Target, a DUF985 domain-containing protein from Collimonas: MYTPARLIQHLSAYLEELEQLIAAGAGGLPAEALNIKHYLETLHALPAQQRLTAAHIRHGLALETHPEGGFYREFIRNQAYTVIFYLLPEQAISSWHSLQDTEERFKLISGDSLVIPKITADGIWKSAEAVTDDNDVVIEKNAAGFGDWFGAYPSGEYGLVTCECRGPFEFAKFKIAGQEDVGAFRRHNLEHAQLIDRLTPKNC

Starting nanobody (VHH), numbered sequentially along the chain: EVQLVESGGGLVQPGRSLTLSCAASGFTSGYRVVGWYRQAPGKQRELVAAIAIPRPYYADSVKGRFTISRDNAKNSIYLQMNSLRPEDTALYYCAAKERSGNEIYWGQGTQVTVSS

All structures and effects on binding here are computed rather than measured, and reflect how a structure prediction model judges the interface.

## Round 1: position 53

Q: What does I53N, in the binder's CDR2, do to predicted binding?

A: The variant comes out far behind the starting design, which remains the parent. Ile53 rests against the target's Glu68, His97, Phe174 and Ile176, whereas the asparagine variant cannot be placed reliably. A polar amide is probably a poor substitute for hydrocarbon in this partly nonpolar patch.

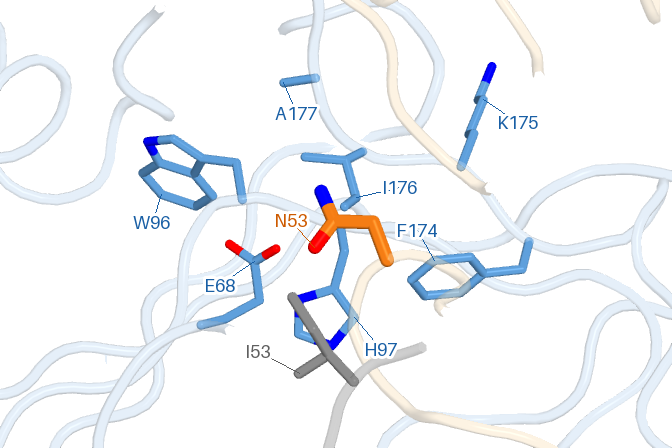
I53N overlaid on the parent's pose, with the old side chain gray, the new one orange, and target residues including Glu68, His97, Phe174 and Ile176 blue. Here and below, any dashes link polar atoms that lie close in one sampled model; the discussion ignores those that don't recur across predictions.

## Round 2: position 97

Q: How does K97E, a charge reversal in CDR3, compare with the parent?

A: It falls far behind in the prediction. Lys97 lies against the target's Phe171 and hydrogen bonds to the backbone of Phe174. Glutamate is shorter and cannot donate such a bond, which may be why no convincing complex emerges.

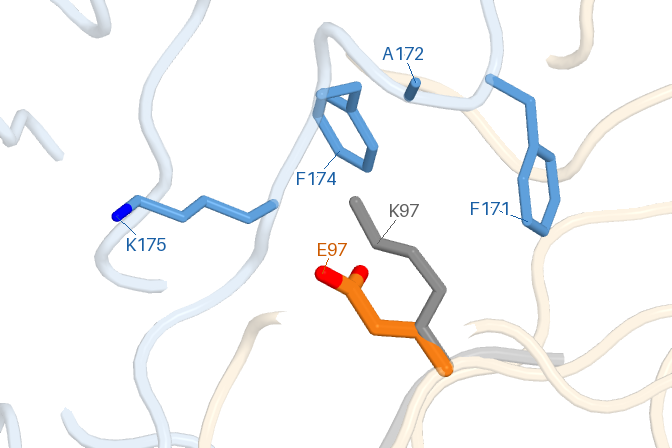
K97E overlaid on the parent's pose, beside target Phe171, Ala172, Phe174 and Lys175.

## Round 3: position 100

Q: What follows from S100Y, which puts an aromatic ring in CDR3?

A: The prediction puts it far behind. Ser100 only grazes the target's Glu180 and Asp181, yet with tyrosine the binder's placement becomes uncertain. Lost contacts hardly explain this, though the ring may be too bulky for the space.

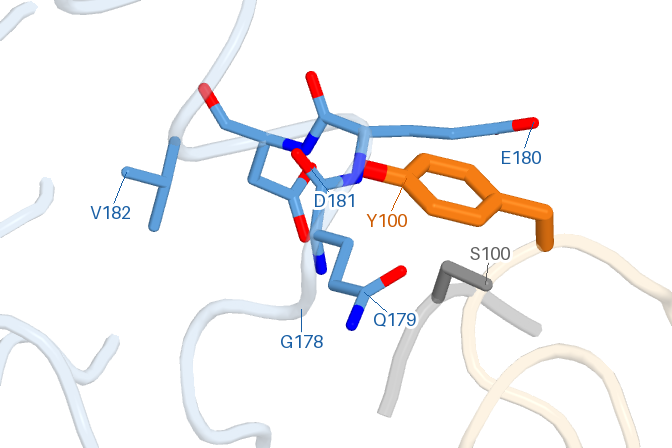
S100Y overlaid on the parent's pose, near target Gly178, Glu180 and Asp181.

## Round 4: position 99

Q: R99A trims a long, charged CDR3 side chain to a methyl group. How does it fare?

A: It comes out ahead in the prediction and becomes the parent. Arg99 touches the target's Gly178 and hydrogen bonds to Asn203 and the backbone of Ala177. Ala99 instead forms a backbone-to-backbone hydrogen bond with Gly178, while the binder's Arg32 stops packing against target Lys202. The smaller residue may let the two main chains meet more comfortably.

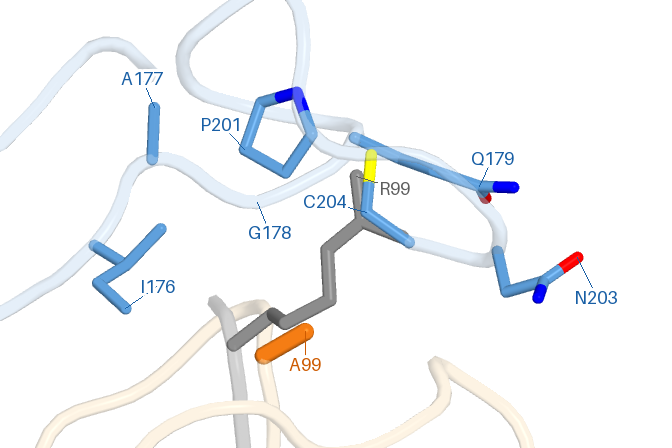
R99A with target Ala177, Gly178 and Asn203.

## Round 5: position 52

Q: Where does the CDR2 replacement A52V rank?

A: It lands behind the parent in the prediction and is dropped. Like alanine, valine touches the target's Phe169 and Phe174 and makes a backbone hydrogen bond to His66. Elsewhere, binder Lys97 gains a bond to the backbone of target Ala172, and binder Asn102 meets target Phe146. These contacts do not explain the decline.

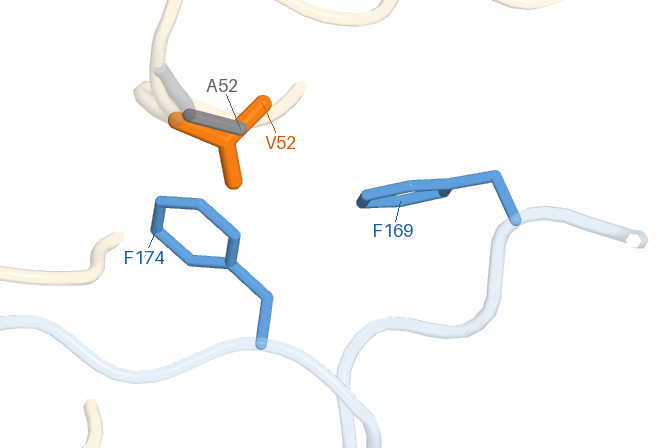
A52V with target Phe169 and Phe174.

## Round 6: positions 97 and 99

Q: What happens when CDR3 receives K97L+A99N?

A: The pair comes out far behind in the prediction, with no dependable bound arrangement. In the parent, Lys97 hydrogen bonds to the target backbone at Phe171 and Phe174, which leucine's side chain cannot do. Asn99 might also disturb the main-chain bond to target Gly178. This round alone cannot separate the two effects.

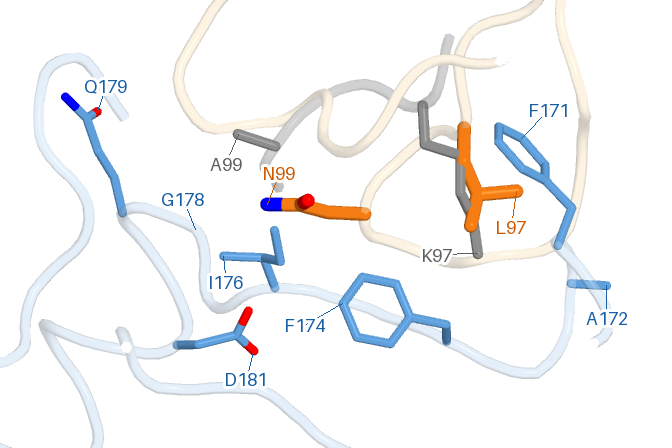
K97L+A99N overlaid on the parent's pose, with target Phe171, Phe174 and Gly178.

## Round 7: position 50

Q: How does A50L, a larger nonpolar residue in CDR2, perform?

A: It finishes far behind in the prediction. Ala50 sits against the target's Phe169 and Phe171, and the leucine variant has no trustworthy placement. Leucine suits aromatic neighbours chemically, so the likely problem is a gap with room for little more than a methyl group.

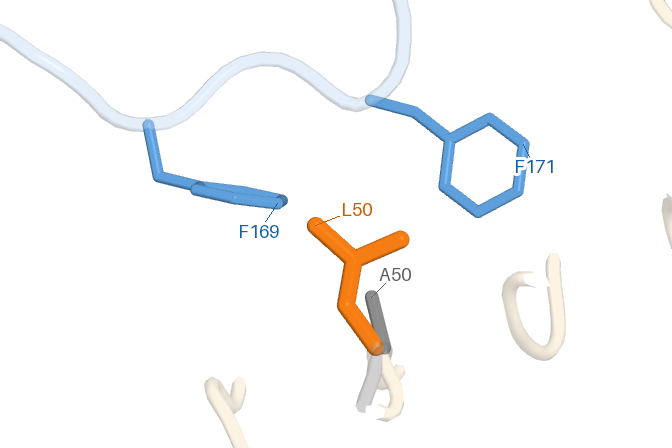
A50L overlaid on the parent's pose, beside target Phe169 and Phe171.

## Round 8: positions 53 and 54

Q: What is the effect of I53G+P54F, at adjacent CDR2 positions?

A: Together they leave the variant far behind in the prediction, its docking uncertain. The parent's Ile53 contacts target residues including His97 and Phe174, while its Pro54 nestles against Ile84, Tyr86 and Cys163 and bonds through its backbone to His66. Glycine removes packing surface, phenylalanine adds bulk, and both may loosen the loop. Either could be responsible.

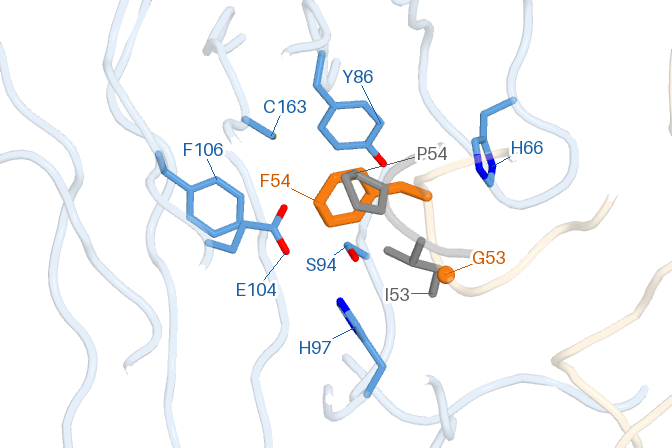
I53G+P54F with target His66, Tyr86, His97 and Cys163.

## Round 9: position 55

Q: R55Y exchanges a positive charge in CDR2 for a ring. What results?

A: The variant comes out far behind in the prediction. Arg55 lies along the target's Tyr72 and Ile84 and forms a salt bridge with Glu74. Tyrosine yields no reliable complex, perhaps because its rigid ring cannot fit there while also offering Glu74 a polar partner.

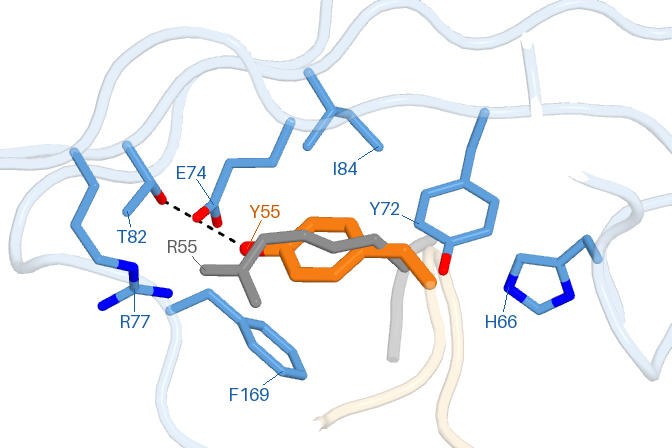
R55Y with target Tyr72, Glu74 and Ile84.

## Round 10: position 52

Q: How does A52Y in CDR2 measure up against the parent?

A: The prediction places it far behind. Tyr52 keeps alanine's contacts, reaches the target's Phe171 and hydrogen bonds to the backbone of Glu170 and Phe171. Binder residues 53 and 55 gain hydrogen bonds too. However, Arg55 loses target Tyr72 and its salt bridge with Glu74, and framework Leu47 loses Phe171. The ring seems to win its contacts by displacing other parts of the binder.

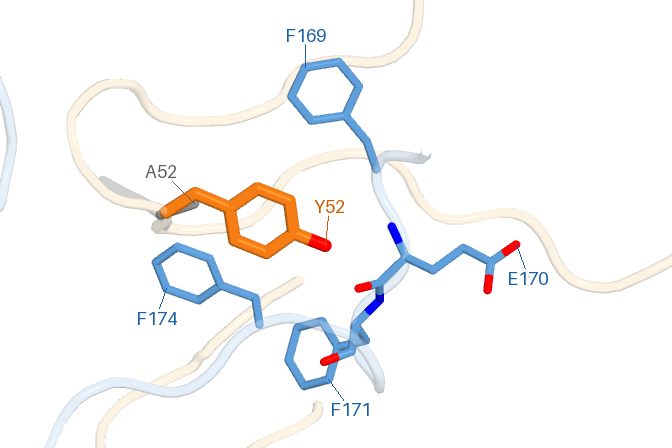
A52Y with target Phe169, Glu170, Phe171 and Phe174.

## Round 11: position 97

Q: What does K97L in CDR3 do by itself?

A: It comes out far behind in the prediction, so it needs no help from A99N to unsettle the modelled complex. Leucine offers nonpolar surface but lacks lysine's amino group for bonding to the target backbone at Phe171 and Phe174. Since glutamate also fares badly, this position probably needs a long hydrogen bond donor.

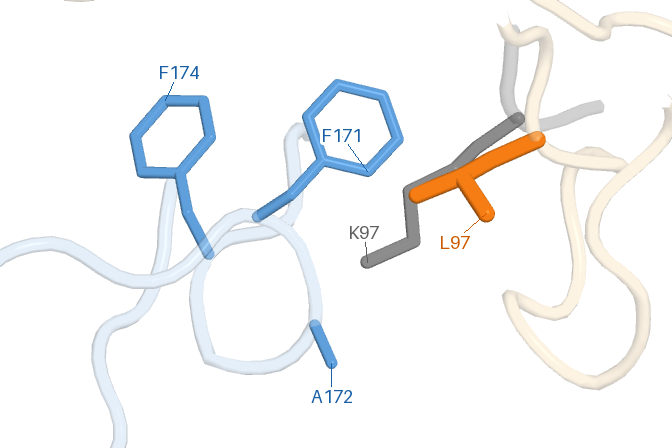
K97L overlaid on the parent's pose, with target Phe171, Ala172 and Phe174.

## Round 12: positions 32 and 55

Q: R32G+R55Q replaces one arginine in CDR1 and another in CDR2. Where does the pair rank?

A: It moves ahead in the prediction, and both replacements are carried forward. Gln55 still lies against the target's Tyr72 and Ile84, and a hydrogen bond to Glu74 replaces the salt bridge. A flexible polar side chain thus appears to serve here even without a charge.

Gly32 gives up arginine's contacts with target Glu68, Pro201 and Lys202 and only brushes Ile176. The binder's Val33 and Ile53 also lose Ile176, while its Tyr31 gains a backbone hydrogen bond to target Asn203. Neither replacement can be credited alone.

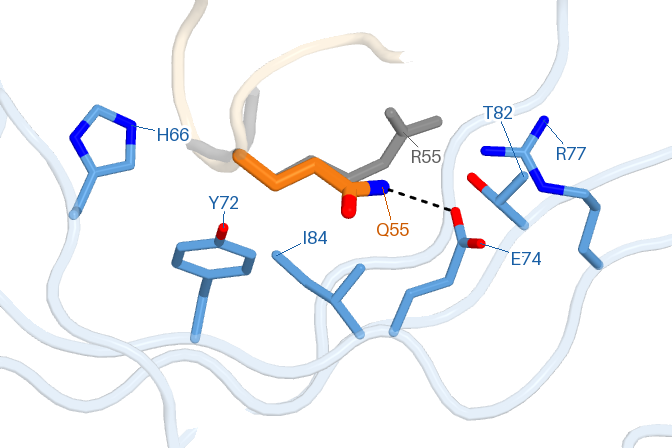
R55Q with target Tyr72, Glu74 and Ile84.

## Round 13: position 31

Q: What comes of Y31L in CDR1?

A: This variant comes out ahead in the prediction and takes over as parent. Tyr31's backbone hydrogen bond to the target's Asn203 gives way to a glancing contact. Binder Ser100 gains a hydrogen bond to target Asp181 and binder Asn102 meets Phe146, while framework Arg70 loses its salt bridge with target Glu68. The benefit may be indirect, since leucine's own contacts do not account for it.

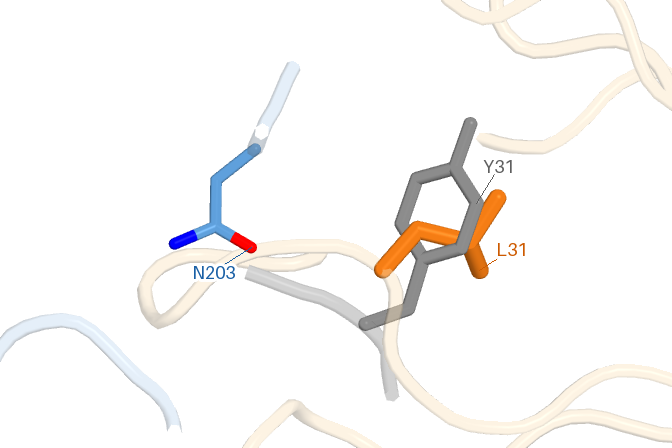
Y31L beside target Asn203.

## Round 14: positions 32 and 95

Q: How does G32W+A95Y, adding rings to CDR1 and CDR3, compare?

A: It ends up far behind in the prediction and cannot be positioned with confidence. In the parent, Gly32 skims the target's Ile176 and Ala95 rests against Phe171. Either large ring could crowd the interface, but their effects are not separated.

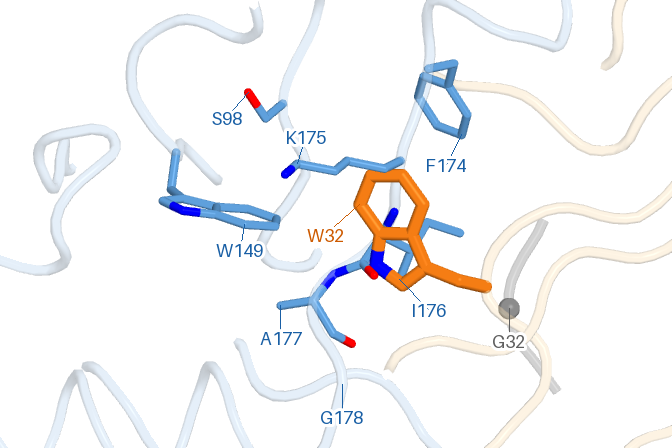
G32W overlaid on the parent's pose, near target Trp149, Phe174 and Ile176.

## Round 15: position 100

Q: What happens when S100G removes a CDR3 side chain?

A: The variant comes out ahead in the prediction and is kept. Ser100 hydrogen bonds to the target's Asp181 and the backbone of Gly178, whereas Gly100 makes a backbone-to-backbone bond with Ile176. Glycine's flexibility may let the loop settle closer, which would also fit tyrosine's poor showing here.

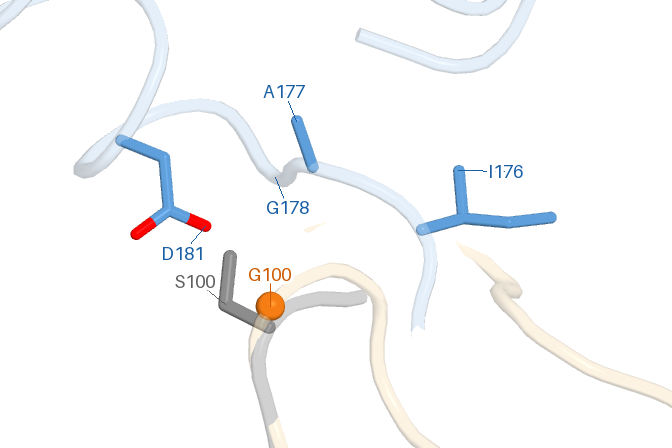
S100G with target Ile176, Gly178 and Asp181.

## What this target wants

The best design carries Y31L+R32G+R55Q+R99A+S100G. It comes out far ahead of the start in the prediction, with a confidently modelled interface.

Its sequence: EVQLVESGGGLVQPGRSLTLSCAASGFTSGLGVVGWYRQAPGKQRELVAAIAIPQPYYADSVKGRFTISRDNAKNSIYLQMNSLRPEDTALYYCAAKEAGGNEIYWGQGTQVTVSS

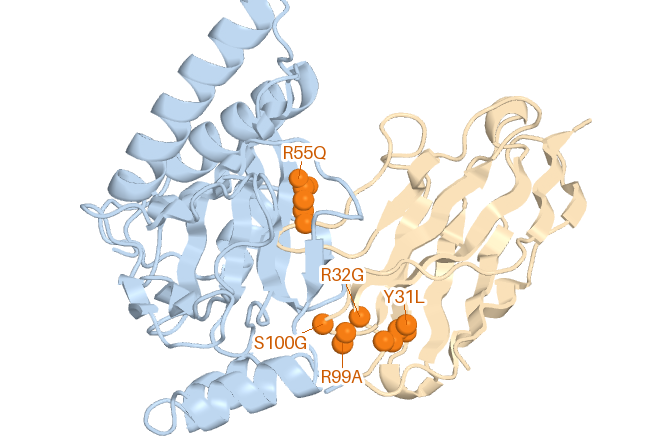
The whole final complex, with the target pale blue, the binder pale orange and the side chains that differ from the start as orange spheres.

The predictions favor a binder that closely surrounds the target's Phe169, Phe171 and Phe174, using Val33, framework Tyr37 and Leu47, Ala50, Ala52, Ile53, Tyr57, Ala95 and Ile104. Among the residues tried, they prefer small alanines at binder positions 50 and 52, nonpolar isoleucine at 53, and lysine at 97 to reach the target's backbone. Binder Pro54 fills the patch by target Ile84 and Tyr86, though it is never varied alone. Position 55 suits a flexible hydrogen bond donor facing target Glu74.

Toward the edge, the predictions favor leucine over tyrosine at binder position 31, and very small residues at 99 and 100, where CDR3 meets the target's main chain. They argue against added bulk at 50 or 52, a ring at 55 or 100, a polar amide at 53, and loss of the donor at 97.